Shaping a minibinder for an aphid kinase-domain protein

The target is a phosphoribulokinase/uridine kinase domain-containing protein from Aphidomorpha. Its site centres on loops bearing Tyr40, Tyr44, His57, Trp59 and the stretch from Arg119 to Pro123.

Target sequence: MAKQLVIVIAGVTCGGKTTIANRLTNTFNDISILHQDDFYYTKYEDHLESIPELNYHAWDKISAYDMNKMMTAIDSQTSNILVLEGILLLDDIRILNLADLMFFTVLDKQICWDRRVARTYLPPEPPGYFEKYAWPEYERHLEMIKKKKTDVIFLNGSDSIDFNTSVVVNHIKQLVLNLK

The starting binder, a helical 67-residue protein: GYTPEEIDNLYRDVKPHFDVLKNGSPESRQMLLDALREFLEILKSHGDEYPKLVKKIEKMIEEVESQ

Co-folded model of the target and the binder:
Amino acid sequence: MAKQLVIVIAGVTCGGKTTIANRLTNTFNDISILHQDDFYYTKYEDHLESIPELNYHAWDKISAYDMNKMMTAIDSQTSNILVLEGILLLDDIRILNLADLMFFTVLDKQICWDRRVARTYLPPEPPGYFEKYAWPEYERHLEMIKKKKTDVIFLNGSDSIDFNTSVVVNHIKQLVLNLK
Amino acid sequence: GYTPEEIDNLYRDVKPHFDVLKNGSPESRQMLLDALREFLEILKSHGDEYPKLVKKIEKMIEEVESQ
């Protein structure tokens, strides 16, 4: 099989990850995208950490995702370029070791919050969830990345989607050229 | 109205909740039902634009209600 290029787009919620990933199909043929949010455990309320004070669950923890199922899906992809998109991808060492390029979107907390409240969620997120759970998990993930890897390319989520997409496209193109 | 991207985002929110919570506590199931019913109303507000998705959400509601 030809060498598959694995591109990771991780980082902050509402930072543009999914849109950037989807737009790569406009530039590259033979490309597949896997979204971490397609790999939550099913039939699995007991595996999802409960937050009784909010009558809610910890959807934004790595333990909520069936990463073995995601790894199986990764192994089945035959495209020349495989994009992995998700908020907590780099918590999994297998993904860290697999990636040829890693991008990580960042935002100021207030900008992230403003974007989040402007979006409709179903079910609605309870008050306090972002501050106590979603944002701290992002911060933990960011800190872990800074500690373990120096070759992650940070994307400012406040930049336009077009700009950030062009940055990702250009890095992928350069990687492809360097493999010749 | 909602854009197709916004509709896709709403489904991507609802689907994991359905998969995980449909057999959960009475409180979890009620939250899920409320979300599914609201999504169905949003879809129907777009007329006939999402007929397959409407049927899918109706089946999800039926499954949760049968608990």

Every structure and outcome here is a model's prediction, not a measurement. Mutations are always in the binder, and each variant is compared with the current lead, initially the starting design.

Do P16V and A35P make a stronger binder, a weaker one, or no difference? Binder Pro16 rests on target Tyr40, and Ala35 on target Leu122 and Pro123. Prediction: a weaker binder. No reliable pose emerges. A proline may distort the second helix, though the mutations aren't tested separately.

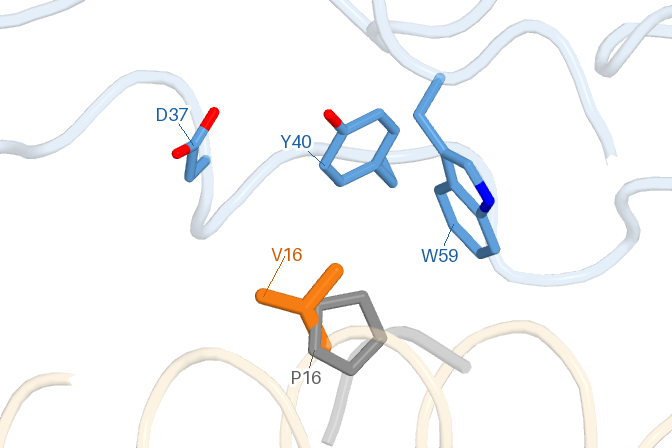
P16V near target Asp37, Tyr40 and Trp59, with the old side chain gray, the new one orange and target residues blue. Here and below, any dashes link polar atoms that lie close in one sampled model; the description keeps to bonds found in a majority of the models.

Do H17G and D19M compromise recognition? Binder His17 hydrogen-bonds to target Trp59 and packs against it and Pro123, while Asp19 grazes target Thr42. Prediction: yes, severely. The binder has no convincing placement, perhaps because glycine removes a bridging ring and loosens the helix.

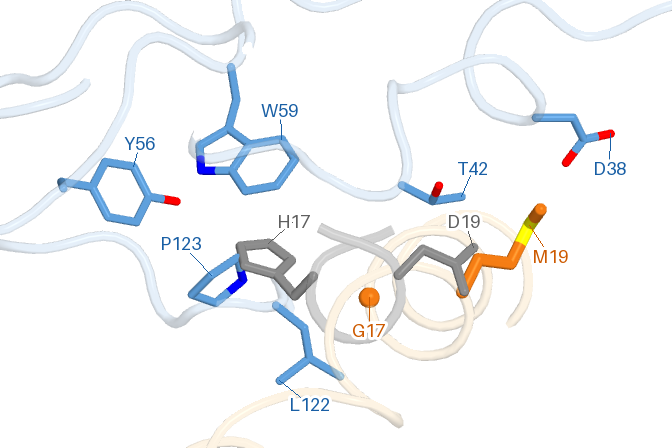
H17G and D19M near target Thr42, Trp59 and Pro123.

Do P16Q and V20W favour binding? Binder Pro16 touches target Tyr40, and Val20 sits against target Tyr44 and Trp59. Prediction: they disfavour it. The pose is uncertain, and tryptophan may be too bulky among those rings.

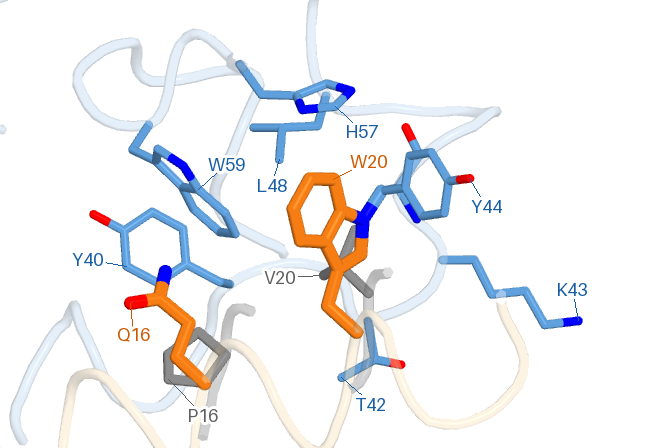
V20W and P16Q near target Tyr40, Tyr44 and Trp59.

Do N9F and S28D improve affinity? Binder Asn9 leans on target Arg119, and Ser28 hardly reaches target His57. Prediction: yes, better affinity, so this becomes the current lead. Phe9 covers target Arg119 and Tyr121, while Asp28 hydrogen-bonds to target Tyr44 and His57. Either gain could outweigh the loss of binder His17's hydrogen bond.

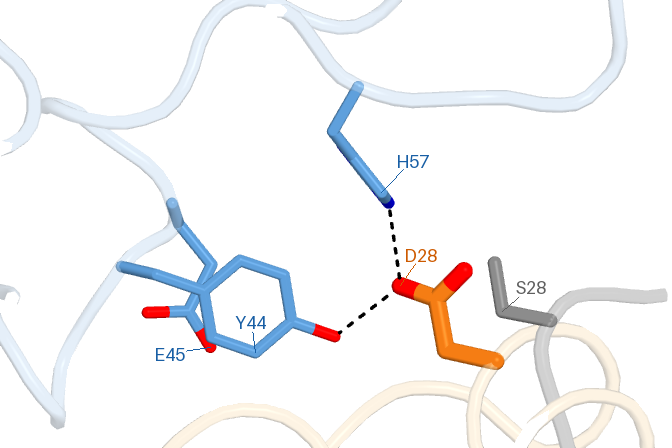
S28D beside target Tyr44 and His57.

Is the binder stronger, weaker or unchanged with L10N and D13R? Its Leu10 packs on target Thr120 and Leu122, and its Asp13 touches target Tyr121 and hydrogen-bonds to the Leu122 backbone. Prediction: much weaker. With no dependable pose, there are no contacts to explain why.

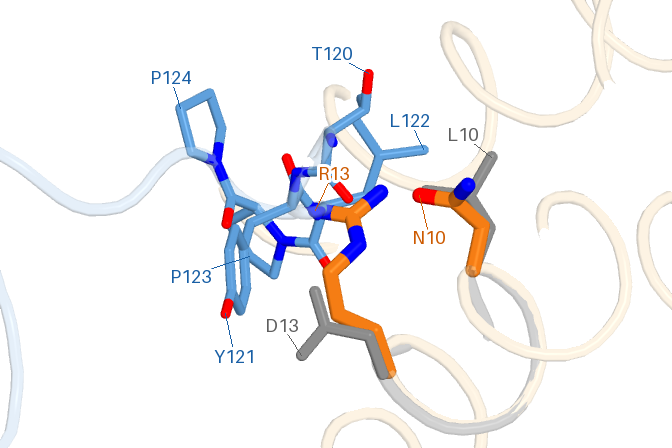
D13R and L10N laid onto the earlier design's pose, near target Thr120 to Pro124.

Is recognition compromised when P16A accompanies L10N and D13R? Binder Leu10 and Asp13 sit as before, and Pro16 touches target Asp37 and Tyr40. Prediction: no, it improves, and all three are kept. Asn10 hydrogen-bonds to the target backbone at Thr120 and Leu122. Arg13 lies along target Tyr121 to Pro123, hydrogen-bonding to Tyr56 and the Pro123 backbone, and Ala16 still meets target Tyr40. Only P16A separates this variant from the previous one, so removing proline may let the helix position the other two.

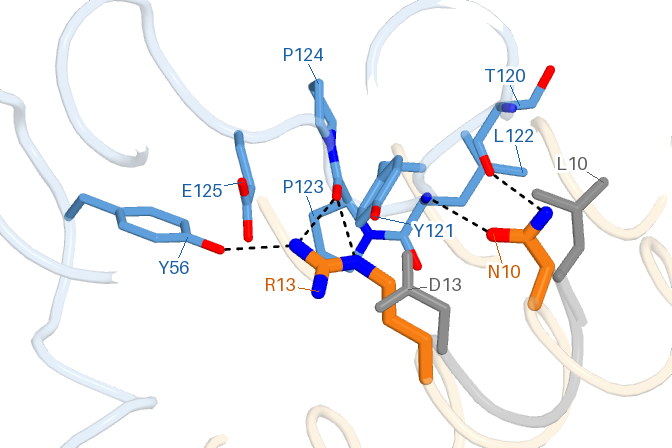
D13R and L10N among target Tyr56 and Thr120 to Pro123.

Do F9W and F39W help or hinder binding? Binder Phe9 covers target Arg119 and Tyr121, and Phe39 touches target Leu122. Prediction: they hinder it greatly. No trustworthy pose is found, and one or both larger rings may not fit.

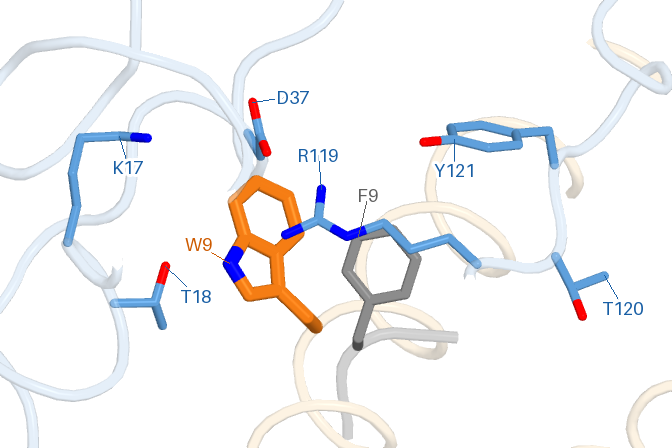
F9W near target Arg119 and Tyr121.

Do R13D and H17G raise affinity? Binder Arg13 links target Tyr56 with the Tyr121 to Pro123 stretch, and His17 packs on target Trp59 and Pro123. Prediction: no, far poorer affinity. The binder shifts, Asp13 pairs with target Arg119, and Gly17 only brushes target Leu122. The new salt bridge apparently cannot replace the reach of the old side chains.

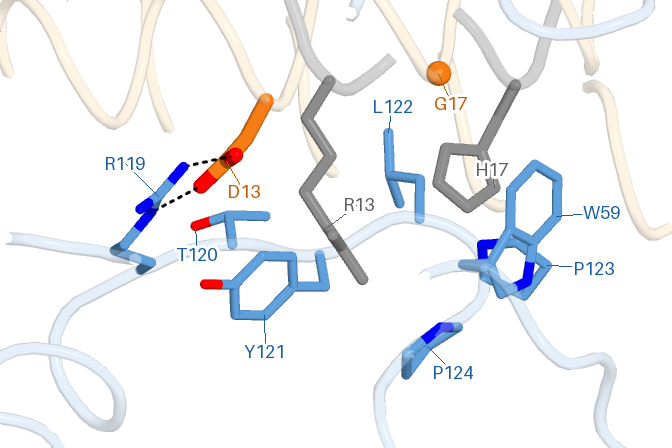
R13D and H17G near target Trp59 and Arg119 to Pro123.

Where do Y2M and F39L fall: stronger, weaker or unchanged? Binder Tyr2 touches target Thr120, and Phe39 target Leu122. Prediction: stronger, giving a new lead. Both replacements keep those partners. Binder Leu21 gains contact with target His57, while Asp28 loses its bond to target Tyr44. Slimmer side chains may settle more easily, but the contacts offer no clear explanation.

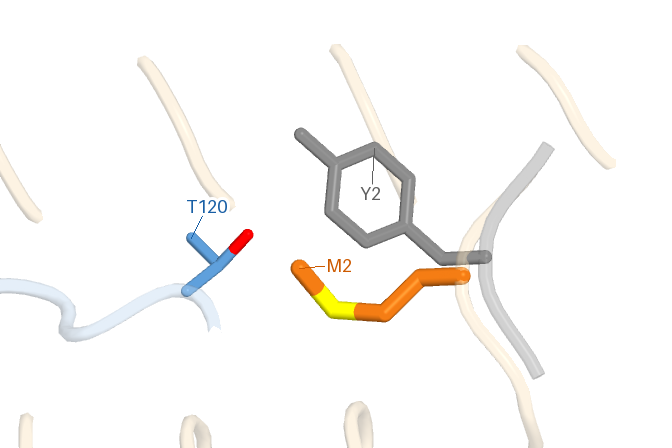
Y2M beside target Thr120.

Do E38T and K59A harm recognition? Binder Glu38 packs on target Leu122, and Lys59 has no lasting contact. Prediction: no, it is about the same, and the lead stays. Thr38 still touches target Leu122, suggesting that the charge is dispensable, and Ala59 also lacks a partner.

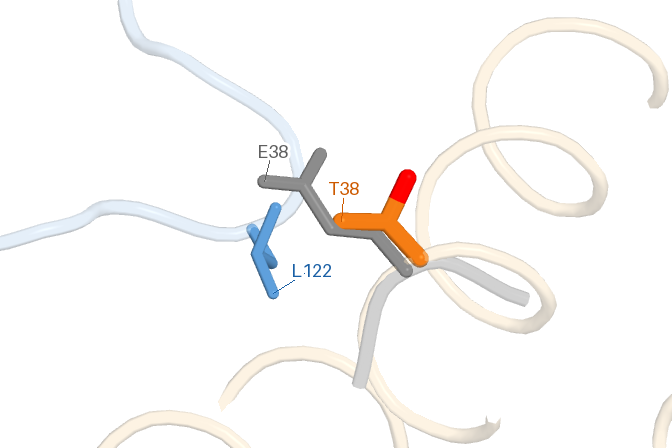
E38T beside target Leu122.

Is binding favoured by H17K, D28N and A35M? Binder His17 contacts target Trp59 and Pro123, Asp28 hydrogen-bonds to target His57, and Ala35 sits against target Leu122 and Pro123. Prediction: it is strongly disfavoured. The model cannot place the binder with confidence. A lost ring, a lost charge or crowding by methionine could each contribute.

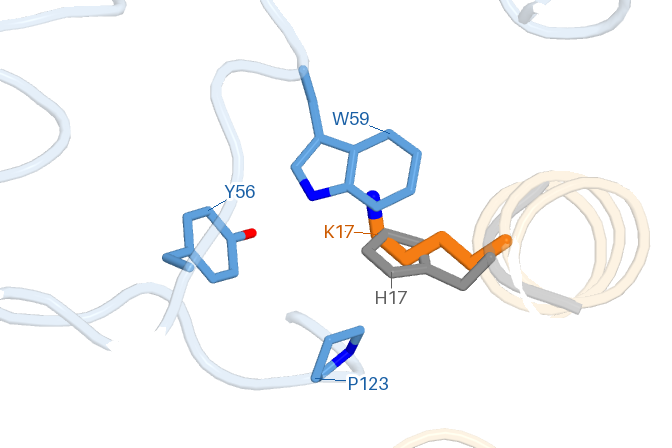
H17K near target Tyr56, Trp59 and Pro123.

Do R13F and L39F beat the current lead on affinity? Binder Arg13 hydrogen-bonds to target Tyr56 and the Pro123 backbone, and Leu39 touches target Leu122. Prediction: no, much poorer affinity. Phe13 still packs along target Tyr121 to Pro123 but makes neither bond, and both binder contacts with target His57 disappear. Packing alone seems insufficient at 13, although restoring Phe39, still against target Leu122, may also cost something.

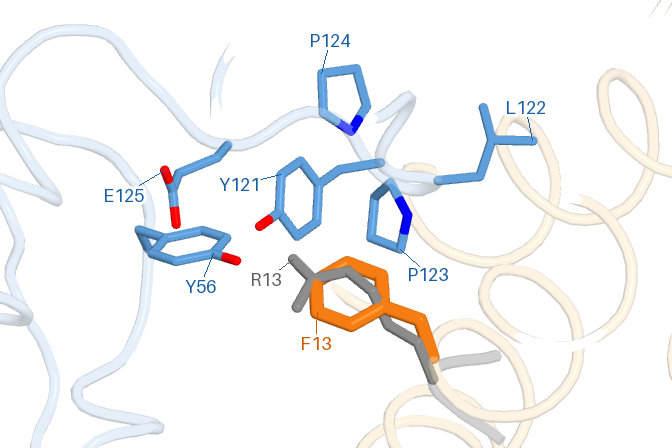
R13F near target Tyr56 and Tyr121 to Pro123.

Do R13E, L21E and E38Q strengthen, weaken or leave binding unchanged? Binder Arg13 spans target Tyr56 and Tyr121 to Pro123, Leu21 lies on target Tyr44, His57 and Trp59, and Glu38 meets target Leu122. Prediction: they weaken it greatly. Glu13 approaches the like-charged target Asp37, and Glu21 largely withdraws from the rings, while Gln38 keeps its contact. Repulsion and lost hydrophobic packing are the likely causes.

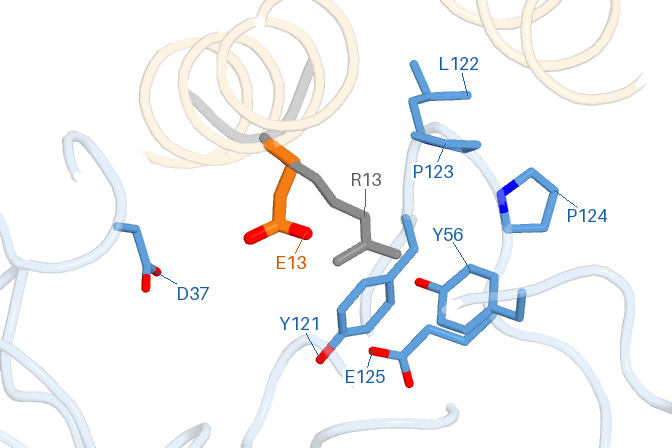
R13E near target Asp37, Tyr56 and Pro123.

Does recognition suffer with G24S and E38T? Binder Gly24, in a loop, skims target Tyr44, and Glu38 touches target Leu122. Prediction: no, it is essentially unaffected, so neither is kept. Thr38 holds its contact and Ser24 adds a hydrogen bond to target Tyr44, which may gain little in competition with water.

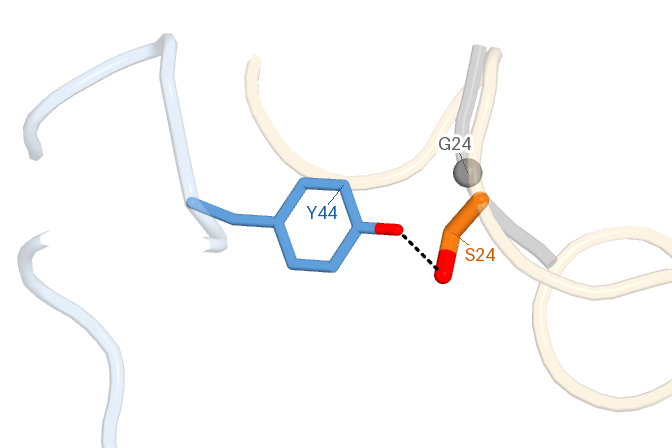
G24S beside target Tyr44.

Do N10Q and E38G work for or against binding? Binder Asn10 hydrogen-bonds to the target backbone at Thr120 and Leu122, and both it and Glu38 pack on that leucine. Prediction: heavily against. Gln10 keeps the bonds, but binder positions 10, 38 and 39 all lose their packing on target Leu122. Uncovering it probably matters, and glycine may also weaken the helix.

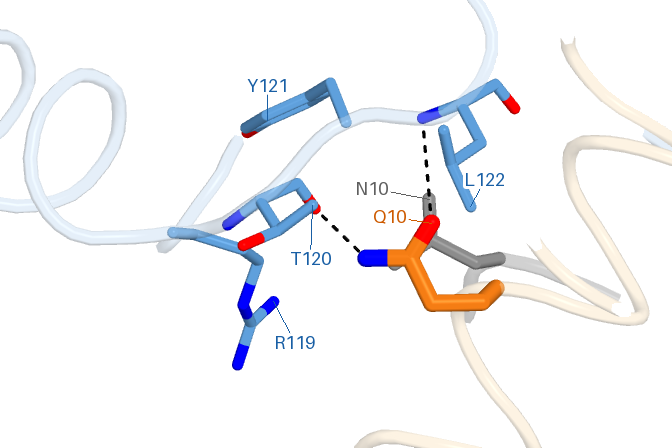
N10Q near target Thr120 and Leu122.

The best design carries Y2M, N9F, L10N, D13R, P16A, S28D and F39L, and is predicted to bind far better than the start, with a confidently modelled interface.

Final sequence: GMTPEEIDFNYRRVKAHFDVLKNGSPEDRQMLLDALRELLEILKSHGDEYPKLVKKIEKMIEEVESQ

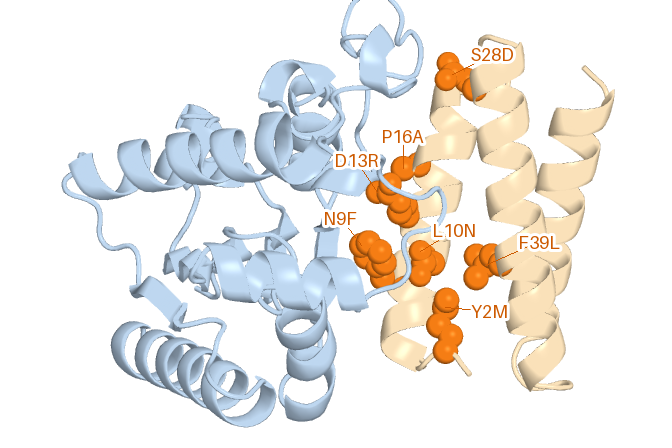
The final complex, with the target pale blue, the binder pale orange and side chains that differ from the start as orange spheres.

The predictions favour a binder that grips the target's Arg119 to Pro123 loop. On the binder, that means phenylalanine at 9, asparagine at 10 and arginine at 13, the last two bonding to the target backbone and supported by alanine at 16. Binder Val14, Ala35 and Leu39 surround target Leu122, joined by glutamate or threonine at 38, while Met2 touches target Thr120. The target's Tyr44, His57 and Trp59 patch suits histidine at 17, modest hydrophobic side chains at 20 and 21, and a hydrogen-bonding aspartate at 28.

Most mutations were tested in groups, so the cautions are tentative. The predictions argue against replacing Arg13 with an acid or phenylalanine in this setting, putting charge at 21, crowding the interface with tryptophan, or placing glycine or proline at helical contact positions.